# Shaping an antibody against a PadR-family regulator

The binder covers a surface made of helices, two strands and exposed loops on a transcription regulator PadR N-terminal domain-containing protein from unclassified Chloroflexota.

Target sequence: MEPFVMVLLAGGATHGYAIVGELAQLGITNGAVDVGQVYRTLRDLEEAGLVRSSWTTGTGPARRDYELTDGGHAALDEWGAVMKERARLVAEFEARYLEVVAVRRRQAT

Starting antibody Fv: VH: EVQLVESGGGLVQPGGSLRLSCAASGFTLSDYEMHWVRQAPGKGLEWVASIILRRGLTSYADSVKGRFTISADTSKNTAYLQMNSLRAEDTAVYYCARDLQEVTEDTGGMGDFLYWGQGTLVTVSS VL: DIQMTQSPSSLSASVGDRVTITCRASQSIGSNLAWYQQKPGKAPKLLIYSGSNLQSGVPSRFSGSRSGTDFTLTISSLQPEDFATYYCQQPFKGLTFGQGTKVEIK

Co-folded model of the target and the binder:
């Protein structure tokens, strides 16, 4: 949850309901997005100094806007490295699984 | 049972003032973001103003900024819309509405209007 | 500002018809869209929020869907009480309504 919330904030998402909508569209949870968990994550990030928030009263109802701090961007970069390694491992698993499937098909024929 | 009852509409001359009231029952006003939405005769809906009472936050459509003031009185469980410098284009039925989502320390409303009053007509005419 | 364009502006239909109404956002709003029903002389009634979530007490013949910035309200089998004007509304950035779609008896 946390790295996706941070990357969405870096990409221009600004309030919790927008983040909920973007997470649902990405489909990264295999179920409904838990709104309470998103707000708890935002609170935890703010308490850690990785996010700051302010209320805005622009051309619509007031919204609590969030943005990454400098520390938040640095932490997101660390998550970027972690996610790159996770993507490599997922690709490795897929390659080995496809090899297993190919062997099974040859044995069946 | 949640209910919203608007009052204070009427006929007023251009440049005049009116104060609309939205009496709420069945919920605590400060727990929800409250909105005013208007509808000119035969026309569509237009958001006017919103308030998060617990945080003292108000917001307004550009068409009414500087002329209208949204407020609330927790002791009366009532929201208000003070309308000054009224213009002919302010002629409308004015609805108060309660947001779907309860306000928390972390959130305002969702901007989805679950409960509406019956509306009160404001006519601005010479 | 985000503009919401509804189509059609009006339609005529018979009881039992499948009716679709489209609302297009001028920019991406994710799934942040609500649908309202309004009958003459009455306040609007929330039907659908967050694109596809049916509000409690709303009949299951109503549904909402999204494709990109195009949102659709569908009434699967039109009933006599469904003749009304329908509005979409986005609360994502600012707050704007579509101009409305009037559904009339044929």

All structures and outcomes here are computed predictions, and none has been checked by experiment.

Numbering is sequential along each chain rather than following an antibody scheme. Binder residues are labelled heavy or light, and all others belong to the target. Each variant is compared with the current lead, initially the starting antibody.

## Variant 1

Q: What does heavy Leu57Glu/Ser59Asp/Thr107Glu do?

A: Predicted affinity falls sharply, and no reliable pose emerges. In the current lead, heavy Leu57 and Ser59 in CDR-H2 cover target Trp55, Thr57, Pro61 and Ala62, while heavy Thr107 in CDR-H3 rests on Tyr39. Burying three acids against these uncharged residues is probably costly.

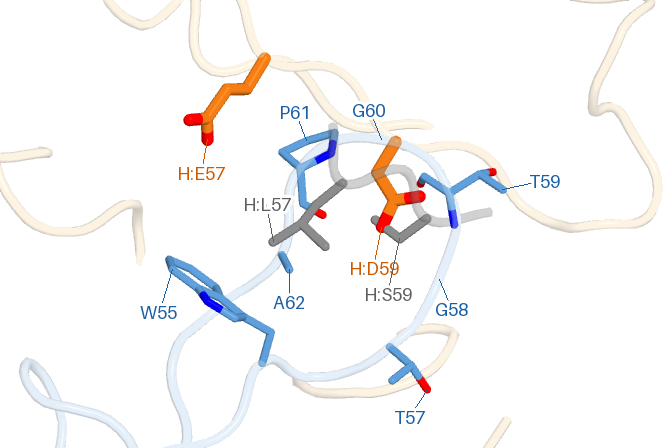
Heavy Ser59Asp/Leu57Glu beside target Trp55 and Pro61, with old side chains gray, new ones orange and target residues blue. These views use one predicted model apiece and draw its polar contacts as dashes; only those that persist from model to model count as bonds in the text.

## Variant 2

Q: How does heavy Gly108Thr with light Gly94Ala/Leu95His fare?

A: The modelled interface deteriorates badly, leaving no dependable pose. Light Leu95 in CDR-L3 normally sits against target Pro61, and both glycines only graze the target. A polar histidine may suit the proline less well, or the glycine sites may not accept these side chains.

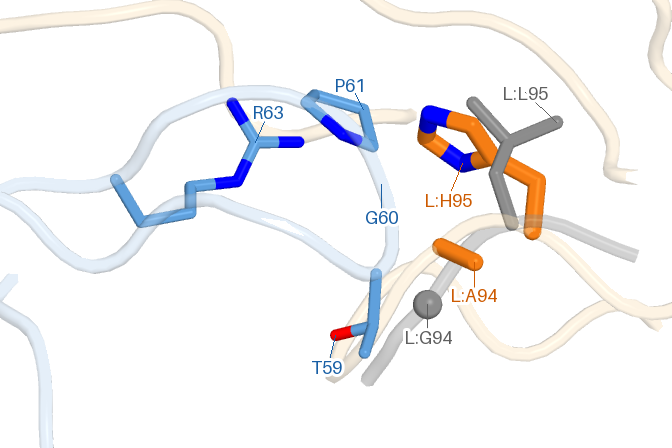
Light Leu95His/Gly94Ala near target Thr59, Gly60 and Pro61.

## Variant 3

Q: What follows from heavy Glu33Ser/Ser50Ala/Gly109Arg with light Pro91Leu?

A: The set is predicted to impair binding severely, and its placement is uncertain. Heavy Glu33 in CDR-H1 had formed a salt bridge with target Arg63, and heavy Ser50 had touched Pro61. Heavy Gly109 and light Pro91 both brushed Arg63, so removing an acid and adding an arginine could create repulsion there.

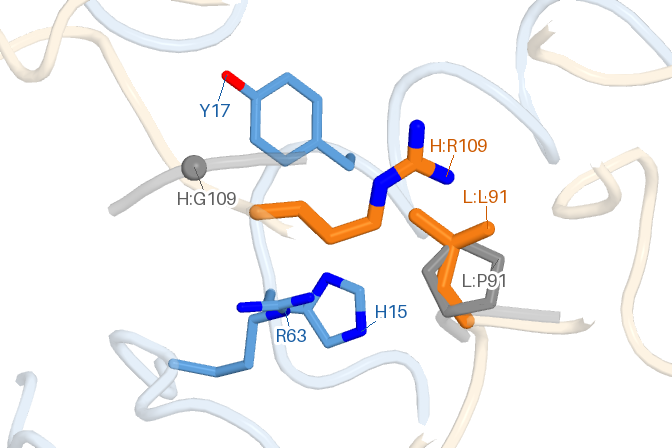
Heavy Gly109Arg and light Pro91Leu near target Arg63, laid onto the earlier pose.

## Variant 4

Q: What is the effect of heavy Glu33Ile/Ser59Gln/Glu105Met/Asp106Thr?

A: Predicted affinity is far lower, with no trustworthy pose. The current lead pairs heavy Glu33 with target Arg63 and heavy Asp106 with Arg43 and Arg64. Heavy Glu105 binds Arg64 through its backbone, and heavy Ser59 hydrogen bonds to Gly60. Stripping three acids from an arginine-rich site plausibly costs too much attraction.

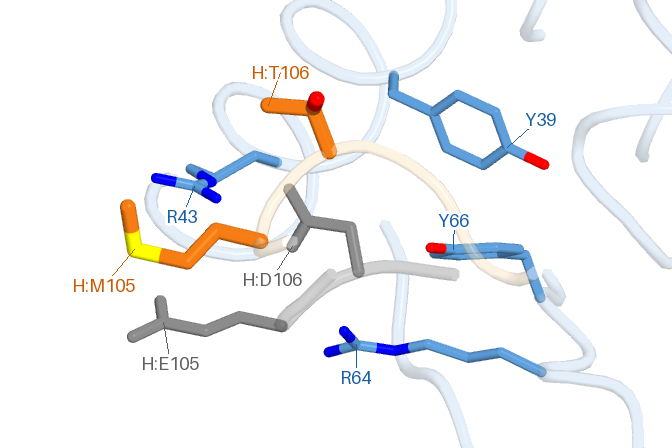
Heavy Asp106Thr/Glu105Met near target Arg43 and Arg64, laid onto the earlier pose.

## Variant 5

Q: How does heavy Ser59Asn/Met110Asp compare?

A: It is computed to be unfavorable. Heavy Asn59 shifts the backbone hydrogen bond from target Gly60 to Gly58. Heavy Asp110 still touches Tyr17 and adds a backbone bond to Arg63. The contacts do not explain the decline, though a short acid may cover the tyrosine ring less well than methionine.

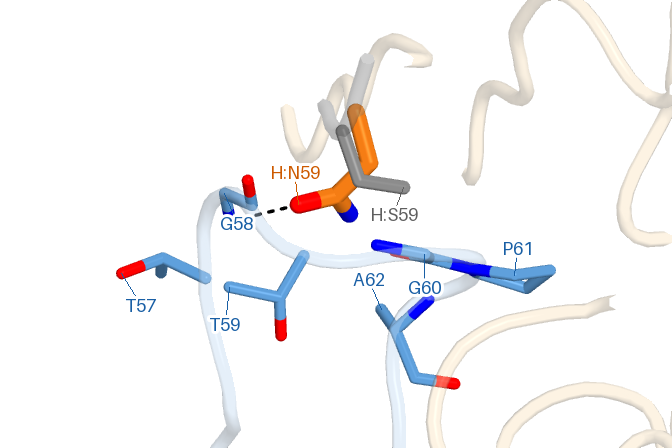
Heavy Ser59Asn beside the target loop from Thr57 to Ala62.

## Variant 6

Q: What happens with heavy Arg55Tyr and light Asn32Arg?

A: Predicted affinity drops steeply, and the model settles on no clear pose. Heavy Arg55 had lain against target Trp55, while light Asn32 in CDR-L1 had just reached Tyr17. A long, charged arginine may fit poorly beside that ring, but neither edit is tested alone.

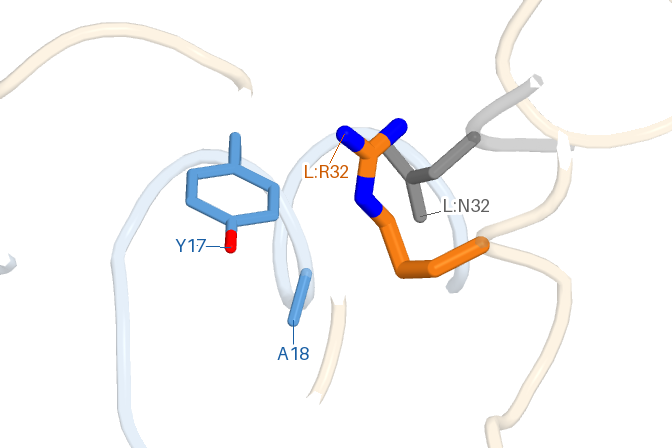
Light Asn32Arg near target Tyr17 and Ala18.

## Variant 7

Q: Where does heavy Thr107Ile/Gly109Pro with light Asn32Val lead?

A: Predicted affinity rises, and this becomes the current lead. Heavy Ile107 keeps the contact with target Tyr39, heavy Pro109 reaches Trp55, and light Val32 settles against Tyr17 and Ala18. Heavy Asp112 and light Ser50 also gain contacts with Tyr17. Nonpolar packing on these aromatic rings appears to outweigh the lost salt bridge between heavy Asp106 and Arg64.

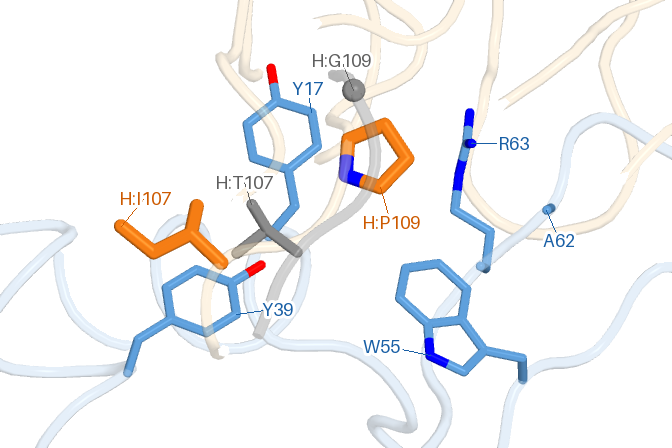
Heavy Thr107Ile/Gly109Pro among target Tyr39, Trp55 and Arg63.

## Variant 8

Q: What does heavy Ile107Leu with light Ser31Gln/Ser50Val/Leu95Phe bring?

A: The combination is computed to be strongly unfavorable and yields no reliable pose. Light Ser50 in CDR-L2 had hydrogen bonded to target Tyr17, and valine has no hydroxyl to offer. The other edits reshape or enlarge side chains that met Tyr39, Gly21 and Pro61, so crowding is also possible.

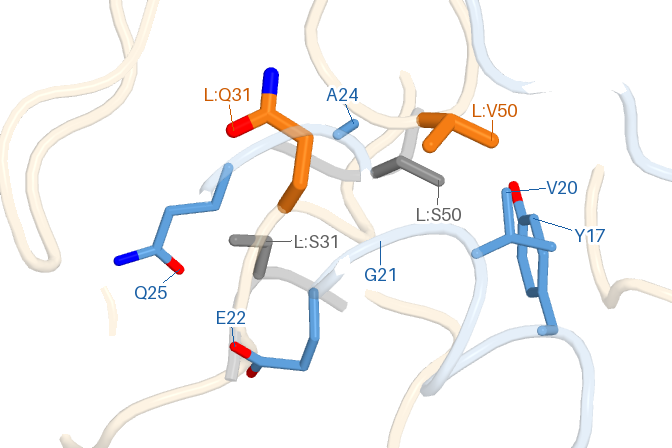
Light Ser31Gln/Ser50Val near target Tyr17, Gly21 and Glu22.

## Variant 9

Q: How does heavy Asp112Glu with light Ser31Asn turn out?

A: Predicted affinity is essentially unchanged, so the current lead stays. The longer heavy Glu112 loses the hydrogen bond and packing with target Tyr17. Light Asn31 trades a backbone bond to Glu22 for hydrogen bonds to Gly21 and Gln25. The gains and losses may cancel.

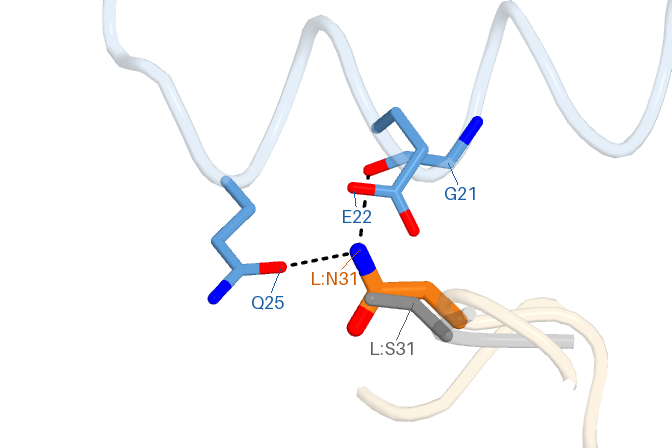
Light Ser31Asn beside target Gly21, Glu22 and Gln25.

## Variant 10

Q: What comes of heavy Glu33Asp/Asp106Arg/Pro109Asn with light Leu95Gly?

A: The modelled interface deteriorates greatly, with no credible pose. Heavy Arg106 puts a positive charge where aspartate had paired with target Arg43, and shortening heavy Glu33 may put Arg63 out of reach. The side chains that covered Trp55 and Pro61 are also replaced, so several causes are plausible.

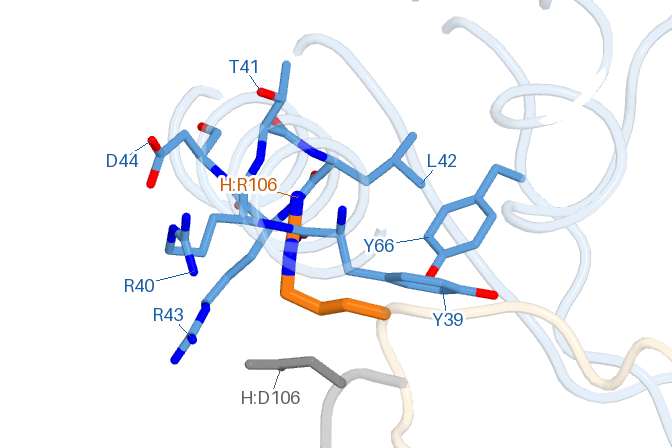
Heavy Asp106Arg near target Tyr39 and Arg43, laid onto the earlier pose.

## Variant 11

Q: How is binding predicted to respond to heavy Ser59Ala/Gly111Arg with light Ser50Val?

A: Predicted affinity is much lower, and the pose is unresolved. The edits remove hydroxyls from residues that hydrogen bonded to target Gly60 and Tyr17. Heavy Gly111 had grazed Arg63, where an arginine could bring crowding and repulsion. Light Ser50Val also appears in variant 8, which makes it a suspect without isolating it.

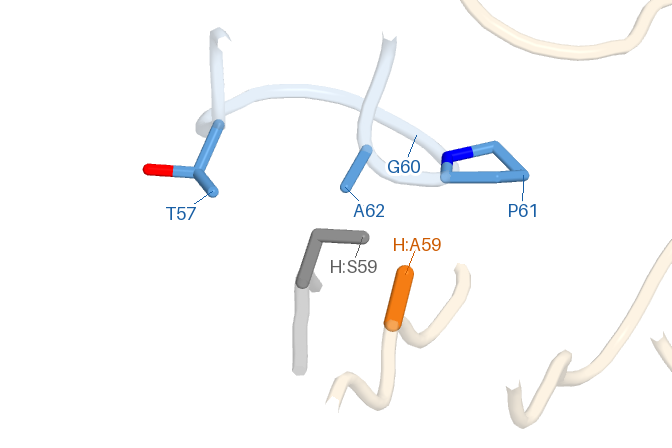
Heavy Ser59Ala beside target Gly60, Pro61 and Ala62.

## Variant 12

Q: What does heavy Ile52Leu/Gly108Asp/Met110Arg with light Asn53Ile do?

A: It is predicted to improve binding and becomes the current lead. Where glycine had only skimmed target Tyr39, heavy Asp108 packs against it, forms a salt bridge with Arg64 and hydrogen bonds to Tyr66 and Tyr17. Heavy Leu52 and Arg110 keep the contacts with Trp55 and Tyr17, respectively, while light Ile53 makes no lasting contact.

The aspartate is the likeliest contributor, though it is not tested alone. The gain comes despite heavy Pro109 loosening from Trp55 and heavy Asp112 from Tyr17.

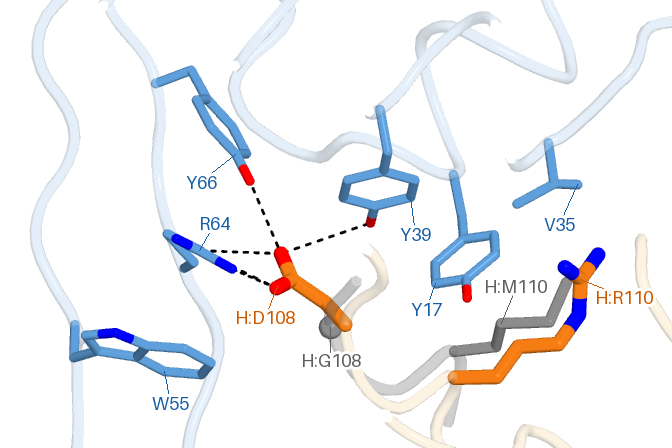
Heavy Gly108Asp/Met110Arg among target Tyr17, Tyr39, Arg64 and Tyr66.

## Variant 13

Q: How does heavy Glu33Asp/Arg55Leu/Leu57Met/Pro109Tyr perform?

A: Predicted affinity falls. The shorter heavy Asp33 loses both target Arg63 and Ala62, and heavy Met57 only brushes Trp55 and Ala62. Heavy Leu55 stays on Trp55 and removes a positive charge near Arg64, while heavy Tyr109 gains Tyr17 and Val35. These benefits seem too small to offset the looser hold around Ala62.

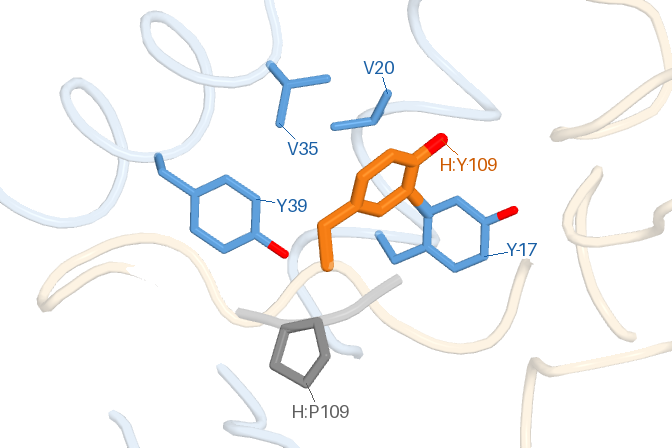
Heavy Pro109Tyr near target Tyr17 and Val35, with the old binder laid onto the new pose.

## Variant 14

Q: What is the result of heavy Leu52Pro/Arg110Lys?

A: The pair is predicted to impair binding. Heavy Lys110 still touches target Tyr17, but heavy Pro52 no longer holds Trp55. Neighboring heavy Arg55 and Leu57 lose that tryptophan too, suggesting that proline distorts CDR-H2.

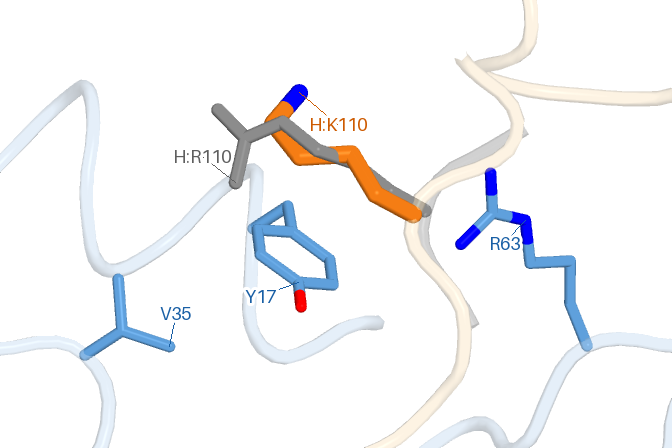
Heavy Arg110Lys near target Tyr17, Val35 and Arg63.

## Variant 15

Q: What happens with heavy Arg55Tyr/Asp106Tyr and light Phe92Pro?

A: The modelled interface deteriorates. Heavy Tyr55 keeps target Trp55 and hydrogen bonds to Arg64, while heavy Tyr106 lies against Arg43, which the aspartate had only grazed. Light Pro92 touches His15 and bonds to Arg63, but gives up phenylalanine's packing on Ala18 and the backbone bond to His15. That loss may matter, and heavy Glu33 also loses its salt bridge.

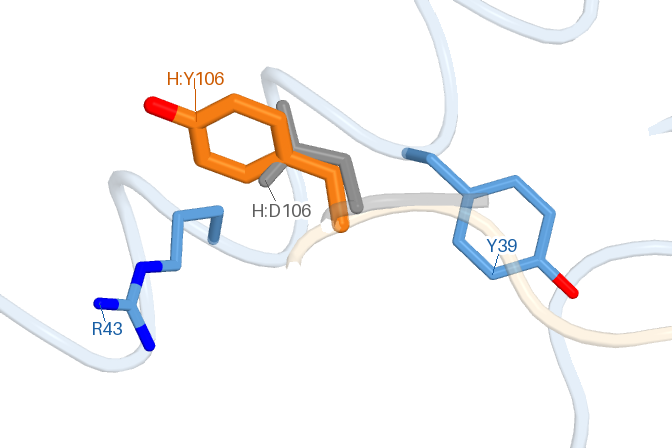
Heavy Asp106Tyr beside target Tyr39 and Arg43.

## Variant 16

Q: How does heavy Thr58Asp/Asp106Tyr/Gly111Val with light Val32Ile compare?

A: Predicted affinity holds about level, and the current lead is kept. Heavy Tyr106 again meets target Arg43, heavy Val111 reaches Pro61, and light Ile32 spreads across His15, Tyr17 and Ala18. Heavy Asp58 stays peripheral. Lost contacts from heavy Glu33 and Ser59 may offset the added packing. Evidently, neither heavy Asp106Tyr nor losing the Arg63 salt bridge always lowers predicted affinity.

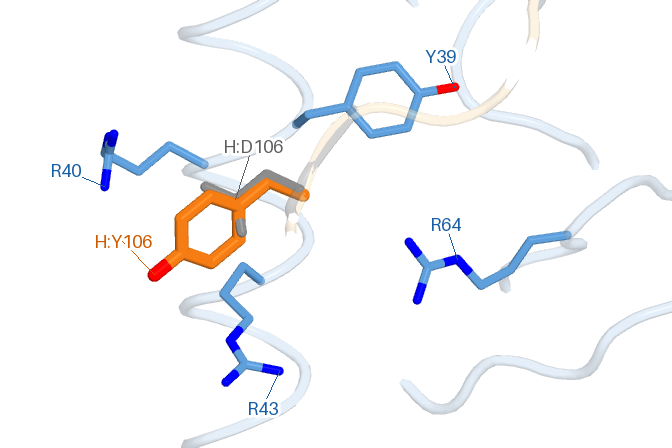
Heavy Asp106Tyr near target Tyr39, Arg43 and Arg64.

## Variant 17

Q: What does heavy Ser59Gly with light Gly30Trp bring?

A: Predicted affinity is higher, making this the current lead. Light Gly30 had no stable contact, whereas the tryptophan covers target Gly11, Gly12, Ala13 and Glu22 and hydrogen bonds to the Gly12 backbone. Such small residues leave an open surface that suits a flat ring.

Heavy Gly59 gives up the hydrogen bonds to Gly60 and Ala62, and heavy Asp108 loses some contacts. However, heavy Glu33, Trp47 and Leu52 gain packing along the target loop, perhaps because glycine makes room. Either edit could contribute.

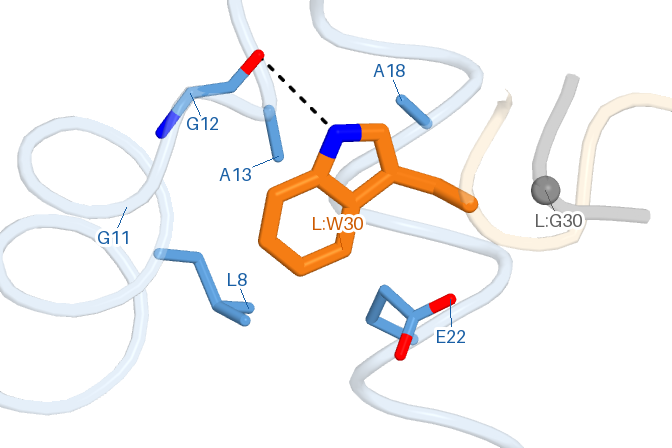
Light Gly30Trp beside target Gly11, Gly12, Ala13 and Glu22.

## The final design

Variant 17 is the best design overall, with a confidently modelled interface and predicted affinity far above the start. It carries heavy Ile52Leu/Ser59Gly/Thr107Ile/Gly108Asp/Gly109Pro/Met110Arg and light Gly30Trp/Asn32Val/Asn53Ile.

Final sequences: VH: EVQLVESGGGLVQPGGSLRLSCAASGFTLSDYEMHWVRQAPGKGLEWVASILLRRGLTGYADSVKGRFTISADTSKNTAYLQMNSLRAEDTAVYYCARDLQEVTEDIDPRGDFLYWGQGTLVTVSS VL: DIQMTQSPSSLSASVGDRVTITCRASQSIWSVLAWYQQKPGKAPKLLIYSGSILQSGVPSRFSGSRSGTDFTLTISSLQPEDFATYYCQQPFKGLTFGQGTKVEIK

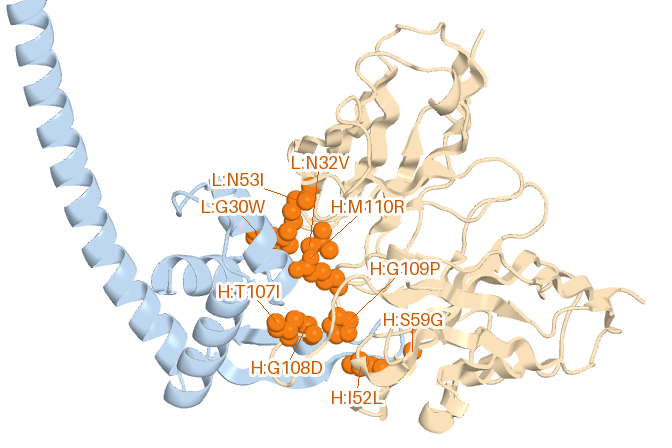
The final complex, with the target pale blue, the binder pale orange and side chains that differ from the start as orange spheres.

## What this target wants from a binder

Because the edits come in groups, these preferences are inferences. The predictions favor a close cradle for target Pro61, built from heavy Glu33, His35, Trp47 and Ser50 and light Leu95, with glycine nearby at heavy 59. They also favor nonpolar cover for the aromatic rings: heavy Leu52, Leu57 and Pro109 on Trp55, heavy Ile107 on Tyr39, and light Val32 on Tyr17.

Around Tyr17, the favored arrangement adds heavy Arg110 for packing and heavy Asp112 and light Ser50 for hydrogen bonds. Large aromatics suit the neighboring surface, with light Phe92 on His15 and Ala18 and light Trp30 over Gly11 to Ala13. Acids at heavy 106 and 108 complement Arg43 and Arg64, although tyrosine can be tolerated at heavy 106.

The predictions disfavor sets of edits that bury acids against the Trp55 to Ala62 stretch, strip several acids at once, or add arginine at heavy 106, 109 or 111. Proline at heavy 52 or light 92, aspartate at heavy 33 and valine at light 50 also appear only in variants with lower predicted affinity.